The target is a eukaryotic glutathione peroxidase.

Target sequence: MASQSKTGSVYDFTVKDARGNDVDLSTYKGKVLLIVNVASQCGLTNSNYTELSQLYEKYKNQGLEILAFPCNQFGGQEPGNNEQILETACTRFKAEFPIFDKVEVNGDNAAPLYKHLKSSKGGLFGDSIKWNFSKFLVDKEGNVVDRYAPTTSPLSIEKDVKKLLGIA

Starting binder: QEYYRLLSEKDLKEVKKLRAQMEIDLRFTKENKSKYSEKQYRKNRKTIVDLIEELDRVIKFNQ

All structures and binding effects here are model predictions, not experimental findings.

Q: Should M22L/V58Y bind worse than the starting design, our first template?

A: Yes, it is predicted to bind worse. Binder position 22, in helix 1, still packs against target W131, and position 58, in helix 2, against target F125. Binder E54 loses its contact with F125, perhaps crowded by the tyrosine, but either mutation could be responsible.

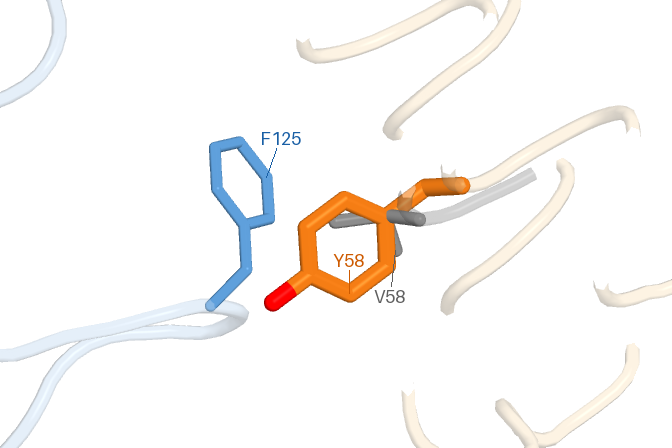
V58Y beside target F125, with the old side chain gray, the new one orange and the target blue. The close-ups each come from a single predicted structure, whose polar contacts are dashed; the description keeps to bonds found in a majority of the models.

Q: What does D25E/Y36F do to affinity?

A: It raises predicted affinity greatly. In helix 1, binder D25 hydrogen-bonds to target W131. The longer glutamate lies against that ring and hydrogen-bonds to target Q77 and the G43 backbone. Binder loop residue 36, previously without steady contact, only grazes target G76. The extra reach at 25 is the likelier cause, though it is not tested alone. This becomes the template.

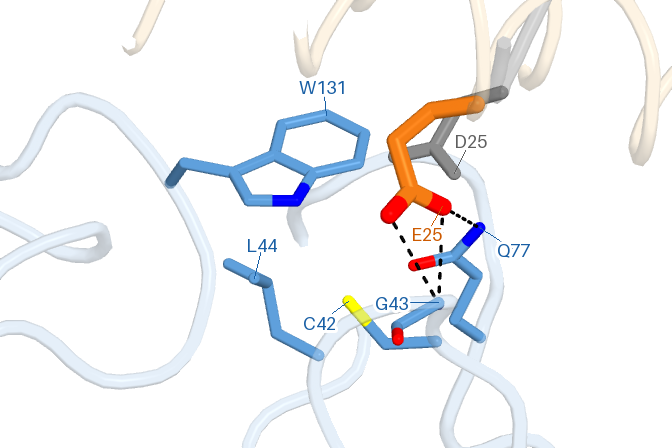
D25E with target G43, Q77 and W131.

Q: Weaker or stronger: the binder with D11G/T47Q?

A: Stronger, by prediction. In helix 2, binder T47 hydrogen-bonds to the backbone of target G75. Glutamine keeps that bond, adds one to the target Q73 backbone and rests on W131. Its long, polar side chain seems suited to this loop's exposed backbone. In helix 1, G11 gives up most of the aspartate's contact with target L124. Both mutations join the template.

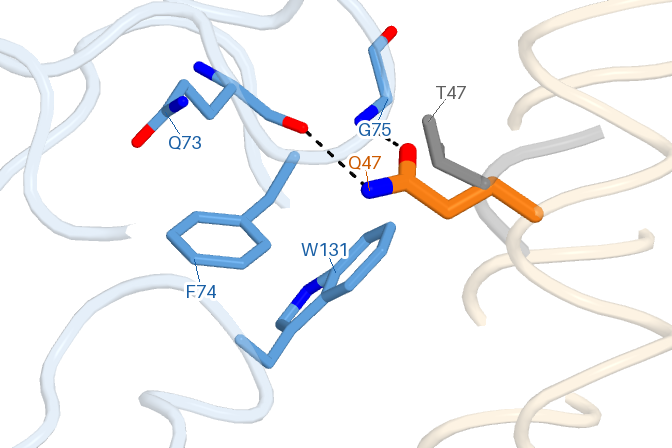
T47Q with target Q73, G75 and W131.

Q: Is Y3L/K33R favourable or unfavourable for binding?

A: Neither; it looks neutral in the model. Binder positions 3, in the N-terminal loop, and 33, in helix 1, have no steady target contact before or after. The template stays.

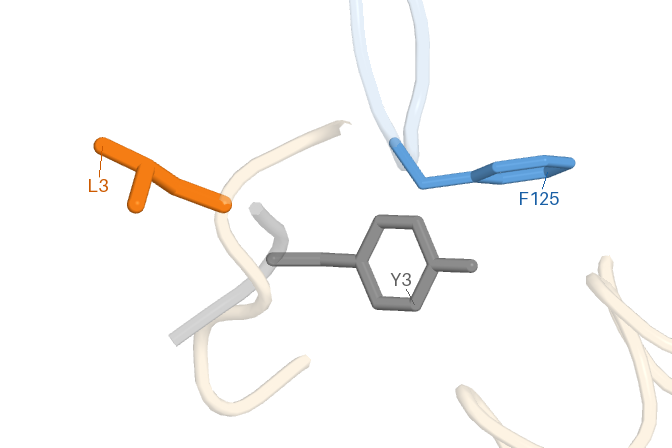
Y3L near target F125.

Q: Does Y3L/V49L cost us any binding?

A: No, predicted binding holds. Neither binder position 3 nor position 49, in helix 2, engages the target steadily with either side chain. Binder F28 picks up target C42 without apparent benefit, and the template is unchanged.

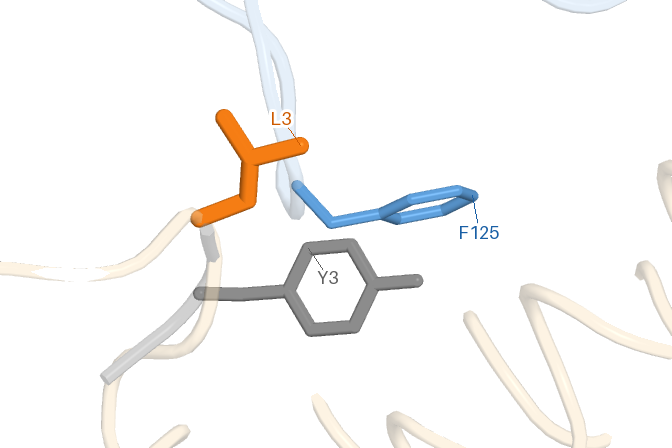
Y3L and nearby target F125.

Q: Should V15F/E25Y bind worse than the template?

A: Yes, far worse in the prediction, which finds no reliable binding mode. In helix 1 of the template, V15 sits against target L124 and F125, while E25 bonds to target G43 and Q77. Aromatic rings may be too bulky here, and tyrosine lacks the carboxylate.

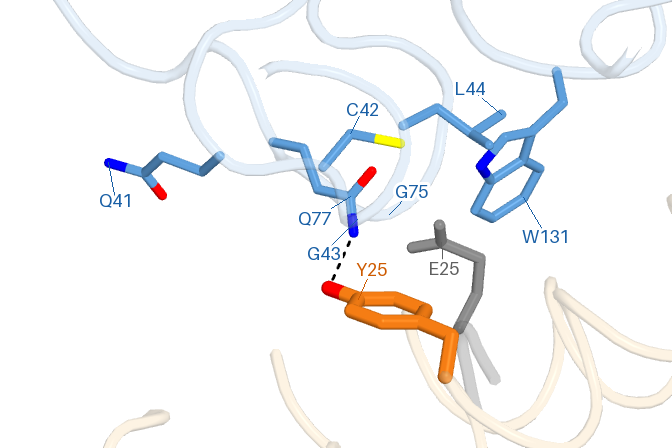
E25Y with target G43, Q77 and W131.

Q: What does E25D/E54L do to affinity?

A: It lowers predicted affinity sharply. Binder D25 returns to hydrogen-bonding with target W131, apparently too short for G43 and Q77. In helix 2, L54 still touches target F125 but cannot keep the glutamate's salt bridge to target K130, which pairs with binder E2 instead. Both losses may matter.

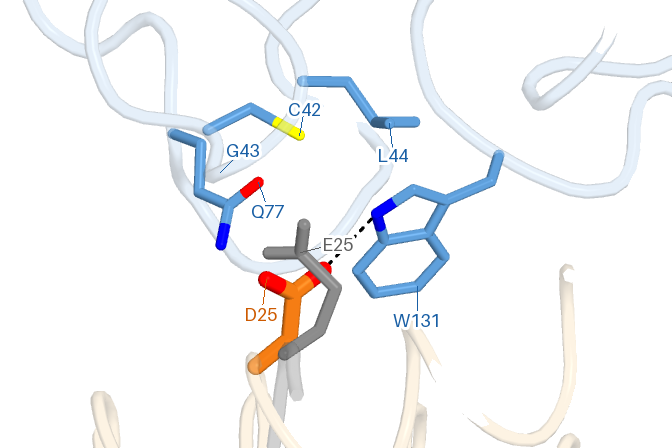
E25D with target G43, Q77 and W131.

Q: Weaker or stronger: the binder with E2D/S34G?

A: Neither, as modelled. Binder positions 2, in the N-terminal loop, and 34, in helix 1, make no lasting target contact in either design. We keep the template.

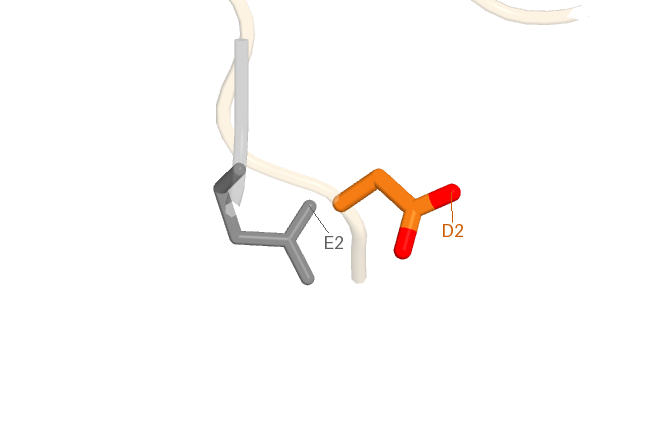
E2D, with the old binder laid onto the new pose and no target residue close enough to draw.

Q: Is Y3T/Q21V favourable or unfavourable?

A: Unfavourable, the model suggests. Binder T3 newly brushes target F125 and G126. In helix 1, V21 packs against target L44 and T151, just as the glutamine does. The contacts do not explain the decline.

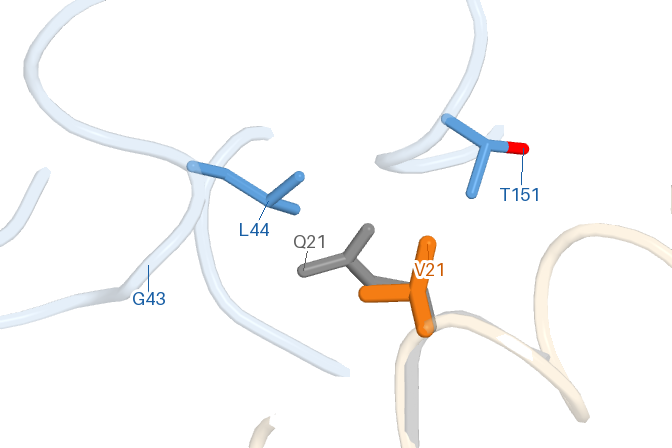
Q21V with target G43, L44 and T151.

Q: Does Y3F/Q47A cost us any binding?

A: Yes, much predicted binding is lost. Binder A47 still touches target W131, but a methyl group cannot hydrogen-bond to the Q73 and G75 backbone. Binder E25 also loses target Q77 and W131. These losses seem to outweigh the new packing of binder F3 against target F125 and G126.

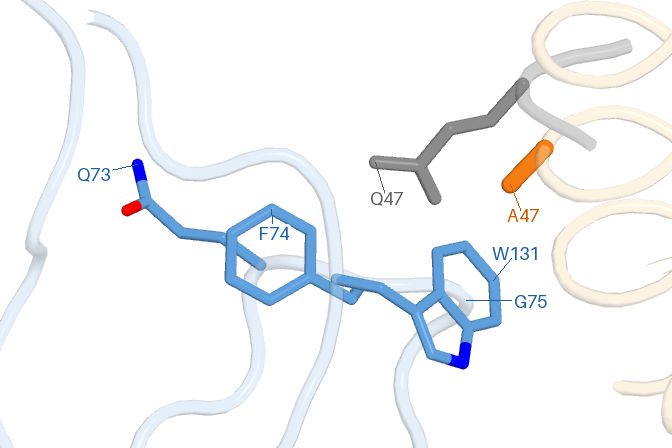
Q47A with target Q73, G75 and W131.

Q: Should L18I/E25I bind worse than the template?

A: Yes, it is expected to bind far worse, and the model cannot place it with confidence. In helix 1 of the template, L18 rests on target P150. Isoleucine branches closer to the backbone, which may disturb that fit, and at binder position 25 it cannot make the hydrogen bonds to target G43 and Q77.

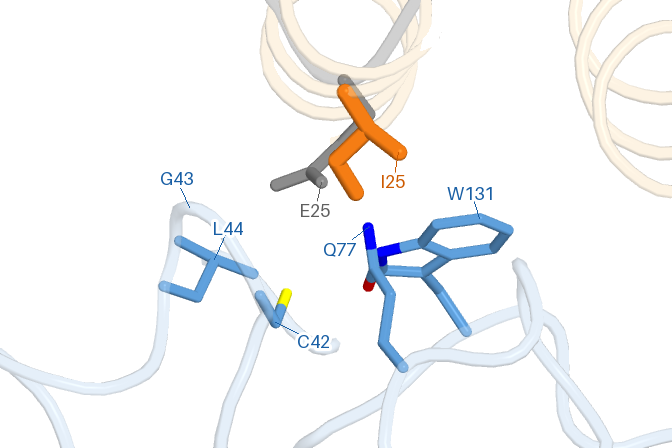
E25I laid onto the earlier design's pose, with target G43, Q77 and W131.

Q: What does Y3W/Q21W do to affinity?

A: It lowers computed affinity. Binder position 3 still has no steady contact. Binder W21 keeps target L44 and T151 and spreads onto G43, while binder E25 loses its bond to the G43 backbone. The ring may intrude on its neighbour, though crowding would not explain the decline with the smaller valine.

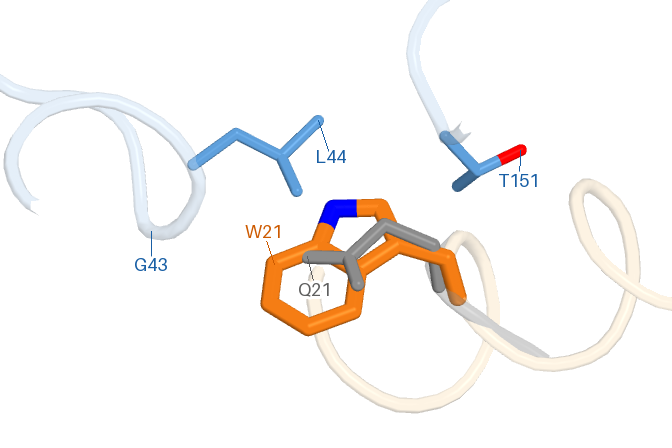
Q21W with target G43, L44 and T151.

Q: Weaker or stronger: the binder with N44Q/L51F?

A: Much weaker, by prediction. Both positions are in binder helix 2. Q44 keeps the asparagine's packing and backbone hydrogen bond with target G75. F51 adds target W131 to the leucine's F125 and K130 contacts, but binder E25 no longer lies against W131. The larger ring may disturb the fit around that tryptophan.

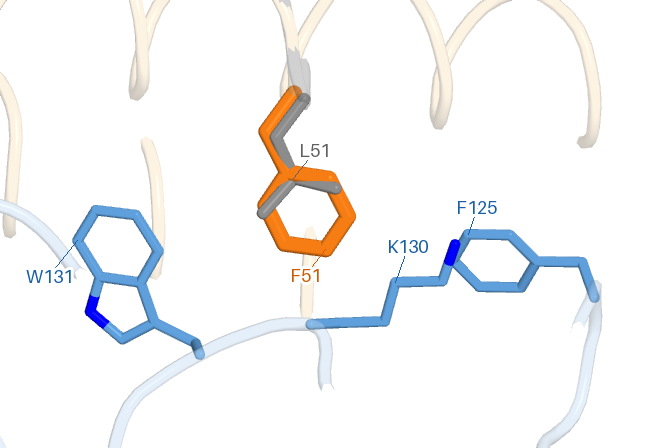
L51F with target F125, K130 and W131.

Q: Is L18K/Q47Y favourable or unfavourable?

A: Strongly unfavourable in the model, with no dependable bound structure. Binder K18 puts a charge where leucine meets the nonpolar target P150, and Y47 removes the amide that bonds to target Q73 and G75. Either could be the cause.

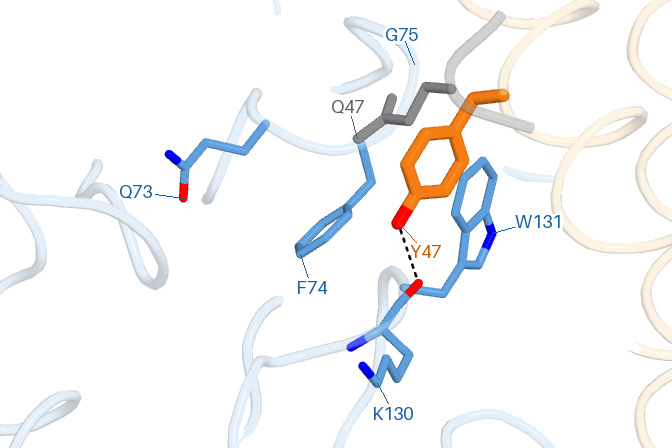
Q47Y with target Q73, G75 and W131.

Q: Does Q47W/E54Y cost us any binding?

A: Yes, the predicted loss is large. Binder W47 packs broadly on target Q73, F74, G75 and W131, but keeps only the Q73 hydrogen bond. Binder Y54 loses both target F125 and the K130 salt bridge, and helix 1 contacts shift. Added bulk does not appear to make up for the lost polar contacts.

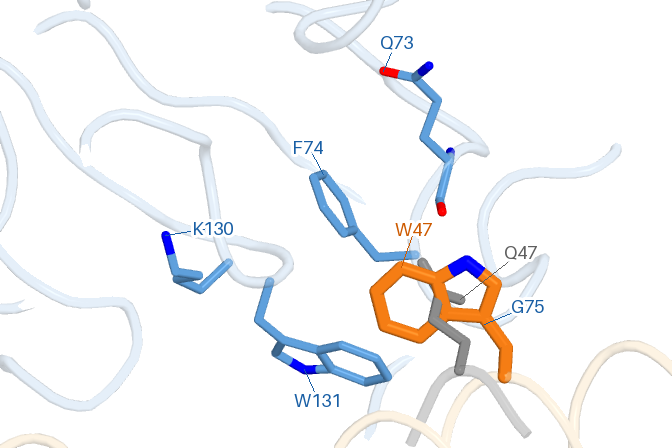
Q47W with target Q73, F74, G75 and W131.

Q: Should V15I/K17R bind worse than the template?

A: No, it is predicted to bind about equally. In binder helix 1, I15 covers target L124 and F125 as valine does. R17 stays against target T151 but loses the lysine's bond to its backbone. Binder E54 also loses its salt bridge to target K130, so that pairing may be dispensable. The template stands.

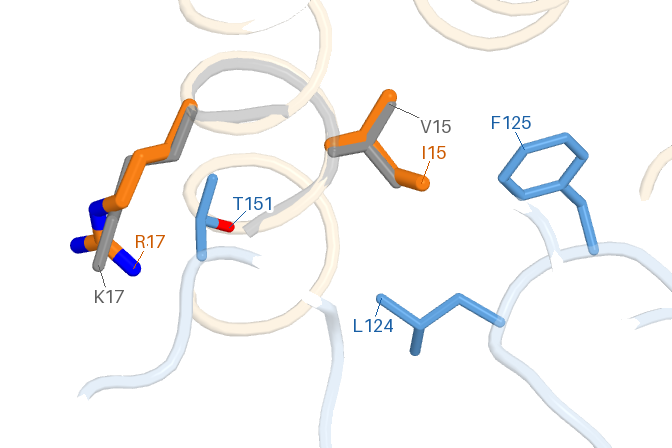
V15I/K17R with target L124, F125 and T151.

Q: What does L18F/Q47S do to affinity?

A: It lowers modelled affinity greatly. Binder F18 extends beyond target P150 to F125, K130 and W131. Binder S47 only skims target G75, apparently too short for glutamine's backbone bonds. Losing those bonds could explain the drop, but the ring may also fit poorly.

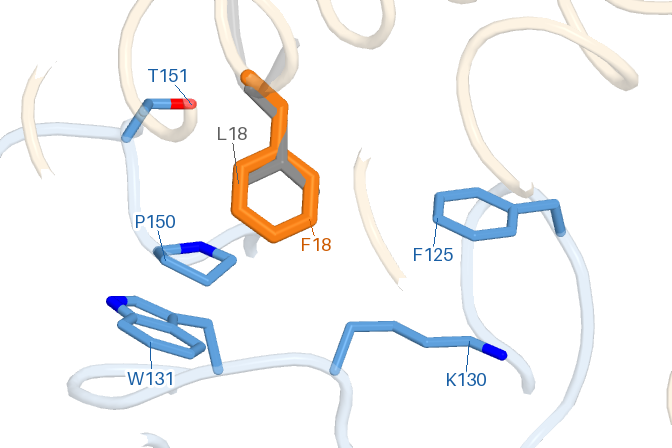
L18F with target F125, K130, W131 and P150.

Q: Weaker or stronger: the binder with L18E/F36Y?

A: Far weaker, the model predicts. Binder E18 keeps target P150, adds A149 and hydrogen-bonds to T151, while binder position 36 remains at the fringe, near target G75. The cost of partly burying a charge in leucine's place may exceed what the new bonds repay.

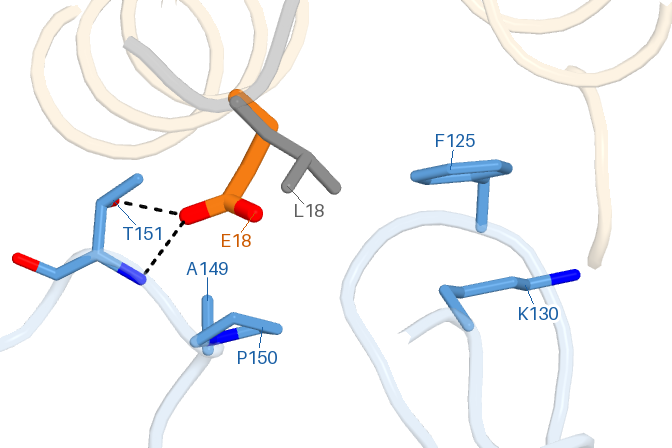
L18E with target A149, P150 and T151.

The best design overall is the template from the third trial, carrying D11G/D25E/Y36F/T47Q. It is predicted to bind far better than the start, with a confidently modelled interface.

Final binder: QEYYRLLSEKGLKEVKKLRAQMEIELRFTKENKSKFSEKQYRKNRKQIVDLIEELDRVIKFNQ

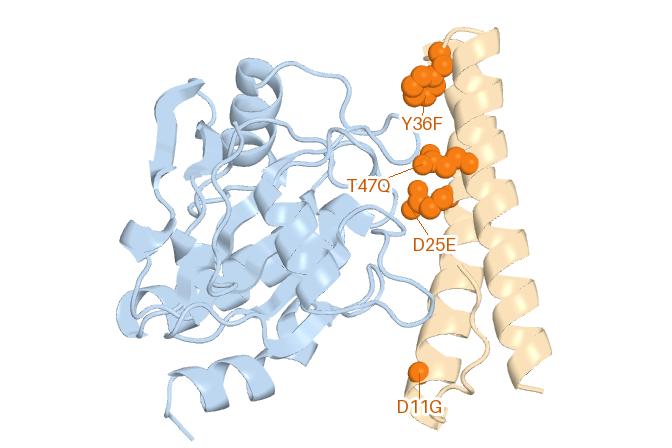
The final complex, with the target pale blue, the binder pale orange and the side chains that differ from the start as orange spheres.

For this target, the predictions favour long, polar side chains on the binder around target W131. Glutamate at binder position 25 reaches target G43 and Q77, and glutamine at 47 reaches the Q73 and G75 backbone, with binder N44 also bonding to G75. Every variant that replaces E25 or Q47 fares far worse, although each carries a second mutation.

The predictions also favour moderately sized nonpolar side chains. Binder V15 (or isoleucine), L51, L55 and V58 surround target F125, binder M22 and I48 meet target W131, and binder L18 rests on target P150. Glutamine is preferred at binder position 21, against target L44 and T151, and glutamate at 54, beside target K130.

They argue against aromatic rings at these binder positions, charge at 18, and shorter or nonpolar residues at 25 and 47, even when a swap adds contacts. Binder positions 2, 3, 33, 34 and 49 appear to tolerate modest changes but offer no predicted gain.